The starting design was a 120-residue nanobody directed at a bacterial DUF695 domain-containing protein. Residues are numbered sequentially along each chain, without an antibody numbering scheme.

Target sequence: ILKSSEISRLDKITRSHTDADEFVSLEGETNEGLPLLATLNRTLLTWDQKASHPWMMLIEISYDGQYSNGMPASTDYELLNLIEDALLQELKDVDGYLNIGRETGNHLRTIYFACKKFRKPSKVIDQVIEKYKGNFEIEVSLFKDKFWRALSKFTG

Starting nanobody: QVQLQESGGGLVQPGGSLRLSCAASGSITDFRSMGWYRQDPGKGRELVALIYRSGSPRYAGSVKGRFTISRDNAKNTVYLEMSSLKPEDTAVYYCNAEARGEYGEPLSFWGQGTQVTVSS

Predicted complex (target, then binder):
Amino acid sequence: ILKSSEISRLDKITRSHTDADEFVSLEGETNEGLPLLATLNRTLLTWDQKASHPWMMLIEISYDGQYSNGMPASTDYELLNLIEDALLQELKDVDGYLNIGRETGNHLRTIYFACKKFRKPSKVIDQVIEKYKGNFEIEVSLFKDKFWRALSKFTG
Amino acid sequence: QVQLQESGGGLVQPGGSLRLSCAASGSITDFRSMGWYRQDPGKGRELVALIYRSGSPRYAGSVKGRFTISRDNAKNTVYLEMSSLKPEDTAVYYCNAEARGEYGEPLSFWGQGTQVTVSS
């Protein structure tokens, strides 16, 4: 079992354990003091084969956090989890799609995937956007990042 | 670099209207979102309105139905149409634009602010 990662911005680290993967919870703040919560696969953050999955995908889901200090209300939280479940059902690690984790706070949930190929992730995202367009504004960033630099803020 | 230039503020009577504009120039022109925040003296900035690349708007509850946000992507400009203005709308209004860097890092840009004063 791998040890949880240590990140200097955290007030506390809570670790959850699943089969082969080691998920960690990270807590932080924006410069304005709004809370940030992340759940990340520690095994993947320290993985030595990152270049095999050179396509980084950020799925950014904007919710209204104005009454919850930038965090989702409970009903939005449920819908955000359903979106993540739908993505995981279609984008499996054995098919070349690694769910690294998610970050939530400041009116935004970001879900991170590292992918071998980019075509299927784009199609799956279009389907999710269509299904949930009445609930959230969803934007996707998809770019080549063979060293996973987009995740460096979680490993420093 | 990115520069945001606001215009259109001023003094208006209660019930009046103003149109704020914010033009973006510089090395980044494809913003995830553009919008407006406002700030009372001694307080933090609060969201007034935001418009995403898709054209979908988001409004603070206090301005919903009175303010309309729009964007012209060809001009890299965001507009805020303010109607039925109240003394409570008096504030410095700041333009904001959000983008992603090469590796997904958030990039946030702010204008210098324009004063809106609603007073008899």

The nanobody sat against strands rich in glutamate. Its Arg32 (CDR1) and Arg100 (CDR3) formed salt bridges with target Glu60, and Arg32 also hydrogen-bonded to target Ser62. In CDR2, Arg53 paired with target Glu139, Ser54 and Ser56 hydrogen-bonded to target Glu137, Tyr52 rested on target Ser62 and Glu137, and Arg58 reached the backbone of target Tyr63. Tyr103 in CDR3 lay against target Asp145 and Arg149.

All structures and binding changes were computed, reflecting how a structure prediction model judged each variant's interface, and none was measured. Every replacement was made in the nanobody and compared with the parent sequence, the best design up to that point.

## Variant 1

Arg53Ala with Tyr103Gly was predicted to be strongly deleterious. The pair removed the charge facing target Glu139 and the ring lying on target Asp145 and Arg149. The model could no longer place the nanobody reliably, and either loss may have been responsible.

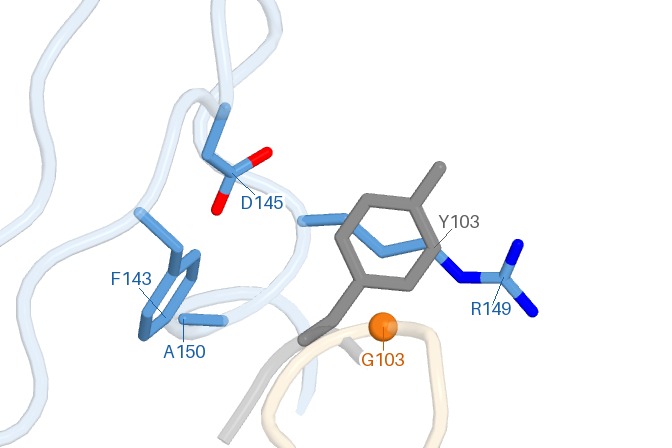
Tyr103Gly on the parent's pose near target Asp145 and Arg149, with the old side chain gray, the new one orange and target residues blue. The close-ups each come from a single predicted structure, whose polar contacts are dashed; the text counts only contacts that most of the models share.

## Variant 2

With Ser54Thr, predicted affinity fell sharply. Threonine keeps the hydroxyl that serine offered to target Glu137, yet no dependable pose emerged. Its extra methyl group may fit poorly in this CDR2 turn.

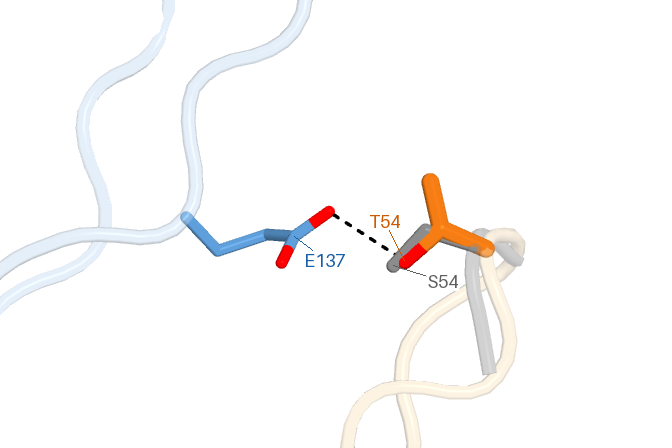
Ser54Thr beside target Glu137.

## Variant 3

Tyr52Glu and Ser56Trp together weakened the modelled interaction, leaving the pose uncertain. Both original residues had touched target Glu137. A new carboxylate could repel that glutamate, while tryptophan is a bulky substitute for a small hydrogen-bond donor.

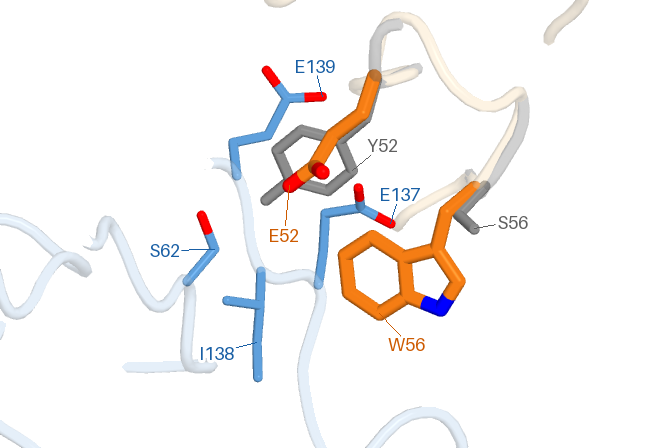
Tyr52Glu and Ser56Trp on the parent's pose, near target Ser62, Glu137 and Glu139.

## Variant 4

The CDR3 pair Glu98Gln and Ser108Glu was predicted to impair binding. Neither original residue had a steady target contact, and the variant had no reliable pose, so the contacts did not explain the decline.

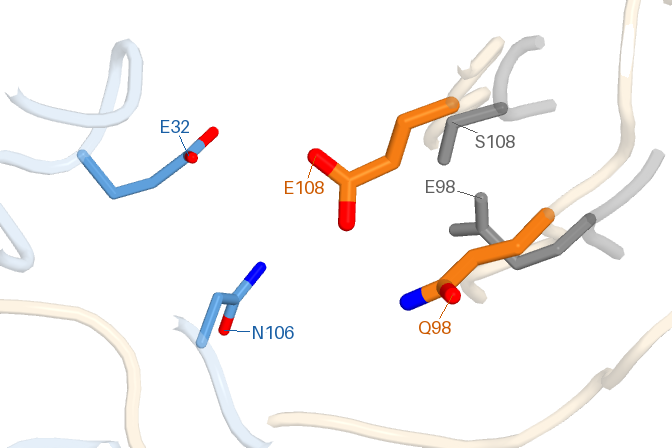
Glu98Gln and Ser108Glu with target Glu32 and Asn106.

## Variant 5

Arg58Ser made the modelled interaction much weaker, with no convincing placement. Serine is probably too short to reach the backbone of target Tyr63 as arginine had, and it also gives up a positive charge near an acidic surface.

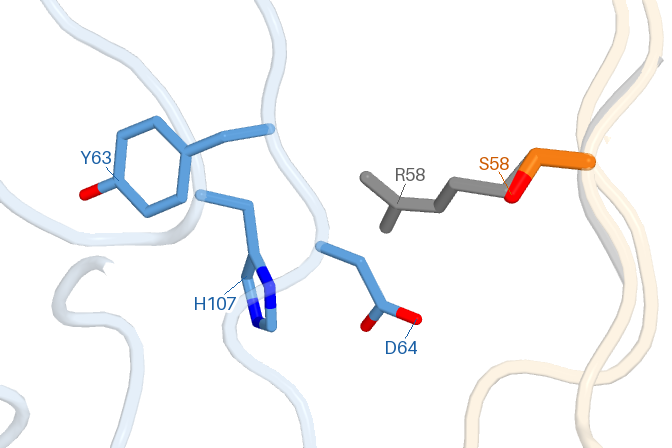
Arg58Ser on the parent's pose, near target Tyr63, Asp64 and His107.

## Variant 6

Combining Ser56Tyr and Tyr103Ser lowered predicted affinity steeply, and the pose became unreliable. A large ring replaced the serine bonded to target Glu137, while a small side chain replaced the ring on target Asp145 and Arg149. Crowding at one site or lost packing at the other could account for this.

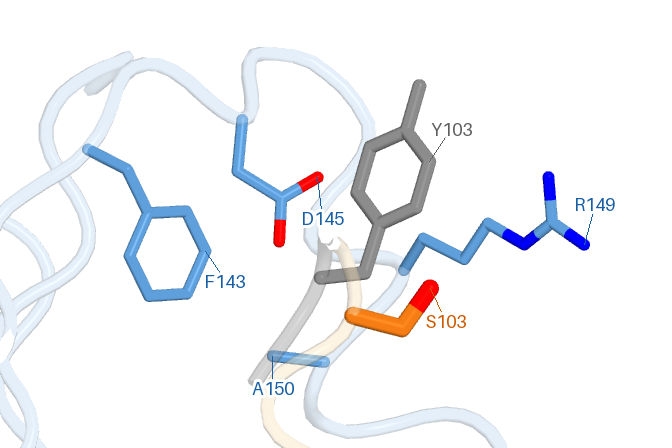
Tyr103Ser on the parent's pose, near target Phe143, Asp145 and Arg149.

## Variant 7

Pro57Ala plus Glu98Gln was predicted to be highly deleterious and gave no trustworthy pose. Neither position had held a steady target contact. Proline may have shaped the backbone between the nanobody's Ser56 and Arg58, but its replacement was never tested alone.

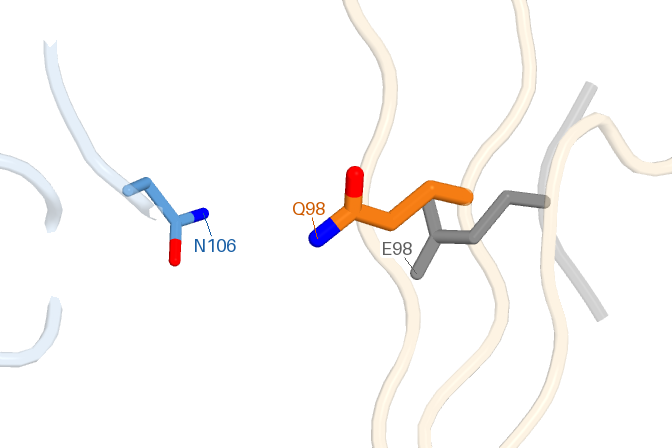
Glu98Gln beside target Asn106.

## Variant 8

Arg32Tyr was predicted to impair binding severely. Arginine had bridged to target Glu60 and hydrogen-bonded to target Ser62. Tyrosine can donate a hydrogen bond but lacks the positive charge, which may be why the model found no settled pose.

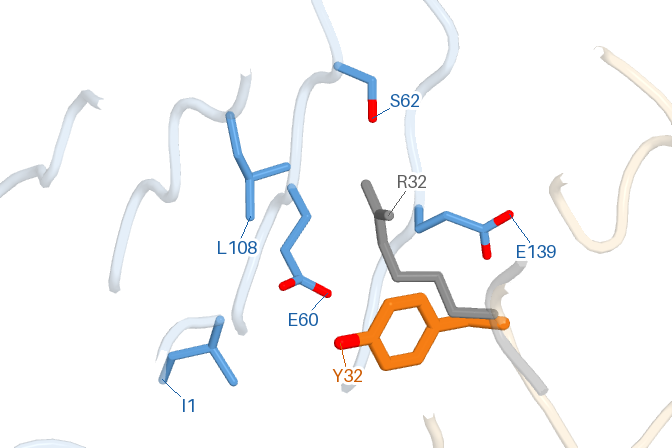
Arg32Tyr among target Glu60, Ser62, Leu108 and Glu139.

## Variant 9

Predicted affinity fell with Arg53Leu, and the placement was doubtful. Leucine cannot form the salt bridge with target Glu139, suggesting that this CDR2 position benefits from a positive charge.

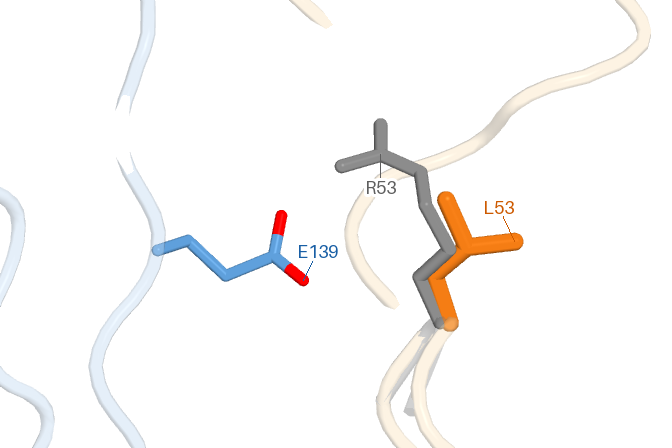
Arg53Leu on the parent's pose, beside target Glu139.

## Variant 10

With Tyr52Arg and Tyr59Leu, the modelled interaction became far weaker and lacked a reliable pose. Tyr52 had rested on target Ser62 and Glu137, whereas Tyr59 only grazed target Gln66. Arginine might seem suited to a nearby glutamate, but in this pair it did not make up for the lost rings.

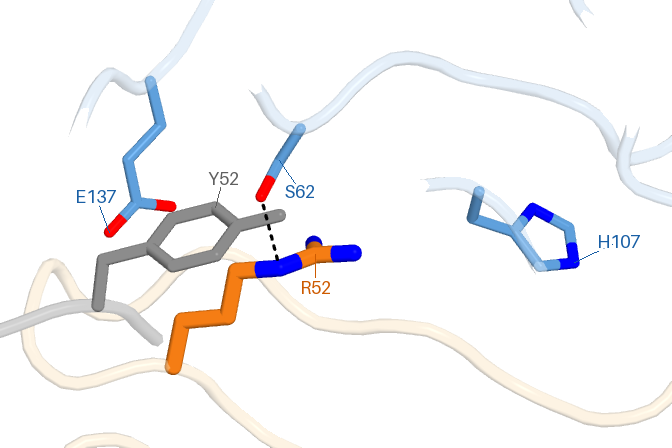
Tyr52Arg near target Ser62, His107 and Glu137.

## Variant 11

Arg32Met with Ser54Val brought a large drop in predicted affinity, and no clear pose remained. Both side chains became nonpolar, unable to supply the salt bridge to target Glu60 or the hydrogen bond to target Glu137. Each position had also been sensitive when changed alone.

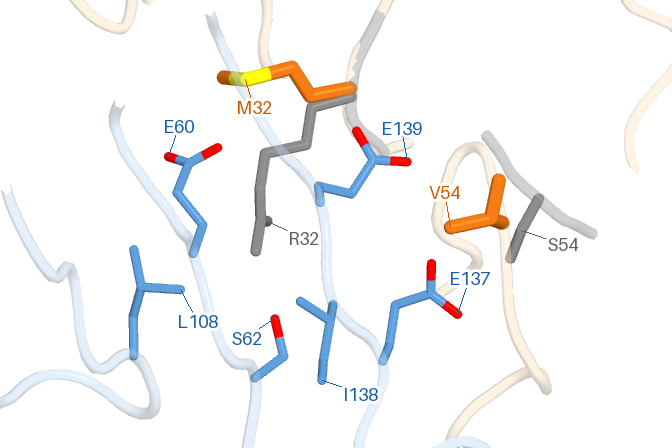
Arg32Met and Ser54Val on the parent's pose, near target Glu60, Ser62 and Glu137.

## Variant 12

Pro106Arg with Ser108Glu was predicted to improve binding greatly. Neither CDR3 position had made a steady contact before. Arg106 now hydrogen-bonded to the backbone of target Gly105 and Asn106 and lay against target Asn106 and Leu108, while Glu108 sat near the like-charged target Glu32. The contacts pointed to arginine's reach and hydrogen-bond donors, although this comparison could not separate the replacements. Both were kept in the new parent sequence.

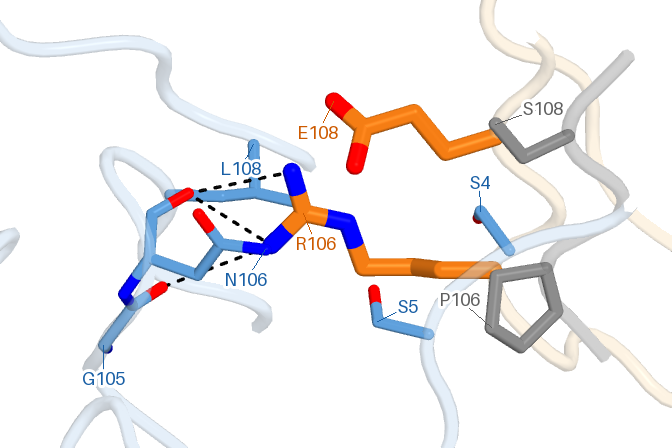
Pro106Arg and Ser108Glu with target Ser5, Gly105, Asn106 and Leu108.

## Variant 13

Tyr52Asn and Glu108Asp together were predicted to be very deleterious, and the pose lost its definition. Asparagine offers less surface than tyrosine to target Ser62 and Glu137. Aspartate shortened the side chain near target Glu32 while keeping its negative charge.

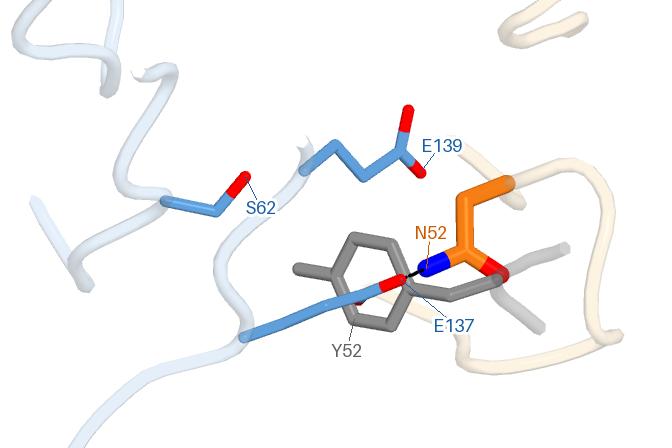
Tyr52Asn near target Ser62, Glu137 and Glu139.

## Variant 14

Ser54Asp with Glu108Leu greatly weakened the modelled interaction, leaving no secure placement. Leucine removed a like charge near target Glu32, but aspartate introduced one where serine had bonded to target Glu137. That repulsion was a plausible, though unisolated, cause.

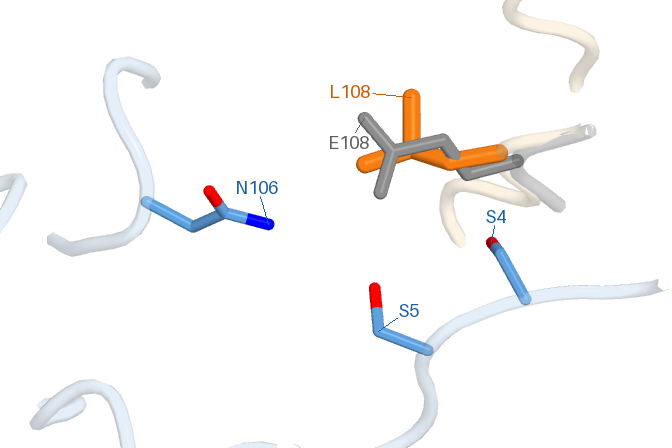
Glu108Leu on the parent's pose, near target Ser4, Ser5 and Asn106.

## Variant 15

Thr29Ser was predicted to be neutral. This CDR1 position had no steady target contact with either side chain, so losing a methyl group apparently mattered little. The parent sequence kept threonine.

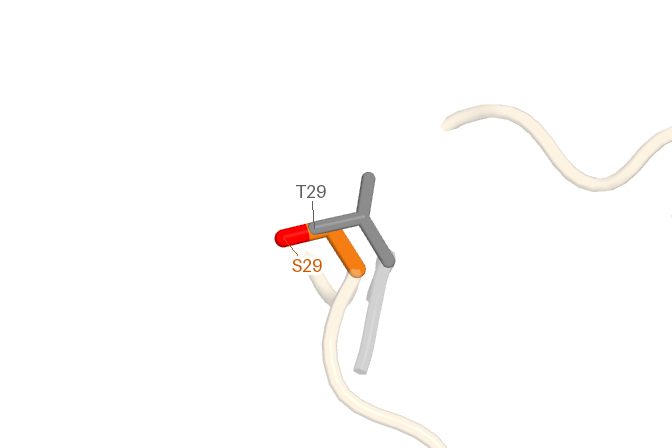
Thr29Ser, with no target residue close enough to be drawn.

## Variant 16

For Tyr103Gly with Phe109Trp, predicted affinity fell markedly. Glycine only brushed target Phe143, Arg149 and Ala150, in place of tyrosine's packing on target Asp145 and Arg149. Trp109 just reached target Leu2, where phenylalanine had made no steady contact. The nanobody's Arg106 also lost its bond to the backbone of target Gly105, suggesting a wider disturbance of CDR3.

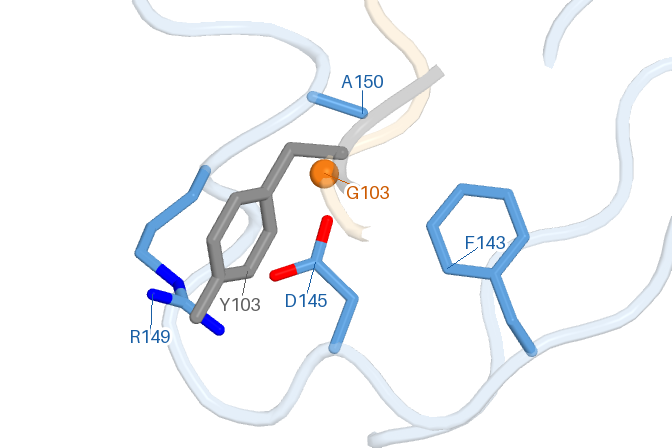
Tyr103Gly near target Phe143, Asp145, Arg149 and Ala150.

## Variant 17

Glu98Gln alone was predicted to be beneficial and was carried forward. The residue merely shifted from grazing target Leu108 to grazing target Asn106, but the nanobody's arginines rearranged. Arg100 gained a hydrogen bond to target Ser141, and Arg106 exchanged its backbone partner, target Asn106, for target Glu103. Arg32 settled against target Leu108, giving up its bond to target Ser62 and a salt bridge the parent had made with target Glu139.

Removing a negative charge may have freed these arginines to engage the target differently. Any such benefit seemed to depend on context, since variants 4 and 7 had carried the same replacement without Arg106.

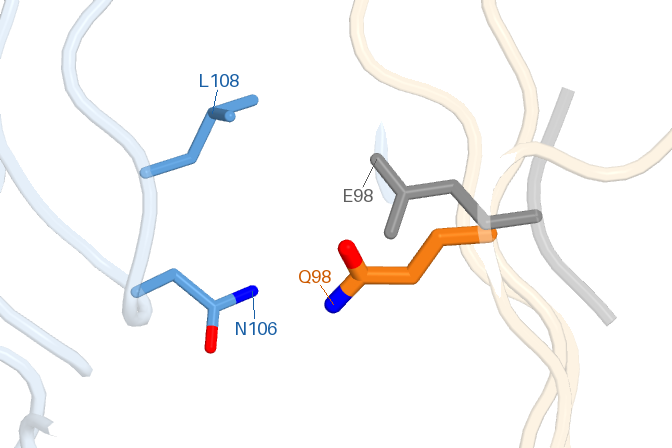
Glu98Gln with target Asn106 and Leu108.

## The resulting design

The best design combined Glu98Gln, Pro106Arg and Ser108Glu. It had a confidently modelled interface and was predicted to bind far better than the start.

Final nanobody: QVQLQESGGGLVQPGGSLRLSCAASGSITDFRSMGWYRQDPGKGRELVALIYRSGSPRYAGSVKGRFTISRDNAKNTVYLEMSSLKPEDTAVYYCNAQARGEYGERLEFWGQGTQVTVSS

It differed from variant 4 only by Pro106Arg, which singled out that arginine as decisive in this background. Arg106 formed a salt bridge with target Glu103 and hydrogen-bonded to target Thr110 and the backbone of target Glu103, Gly105 and Leu108, despite lying near the positive target Lys153. The nanobody's Glu108 bonded to target Asn106 and, through backbone, to target Ser5.

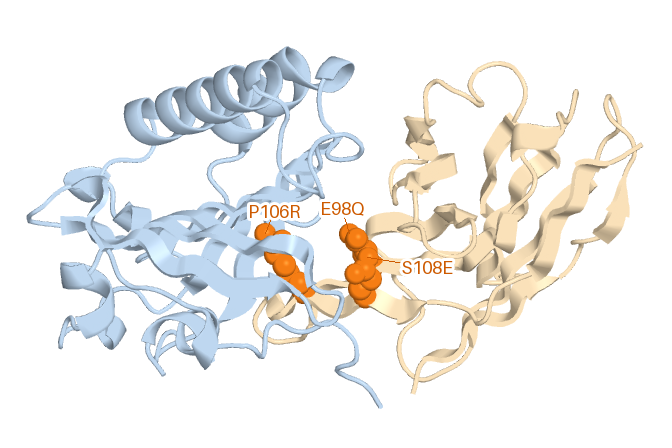
The final complex, with the target pale blue, the nanobody pale orange and the side chains that differ from the start as orange spheres.

## What the target wants

The predictions favored a nanobody that meets the target's acidic strands with arginines: positions 32 and 100 at target Glu60, 53 at target Glu139 and 106 at target Glu103, with Arg58 reaching the neighboring loop. Small hydroxyl side chains at 54 and 56 suited target Glu137. Tyrosines at 52 and 103 supplied packing, although these and Ser56 were only replaced in pairs, and Arg100 was never varied. With Arg106 and Glu108 present, neutral glutamine was preferred to glutamate at 98.

The predictions argued against removing the interface arginines or adding even a methyl group at 54. Less directly, they disfavored bulky or acidic residues around target Glu137 and smaller side chains at 103.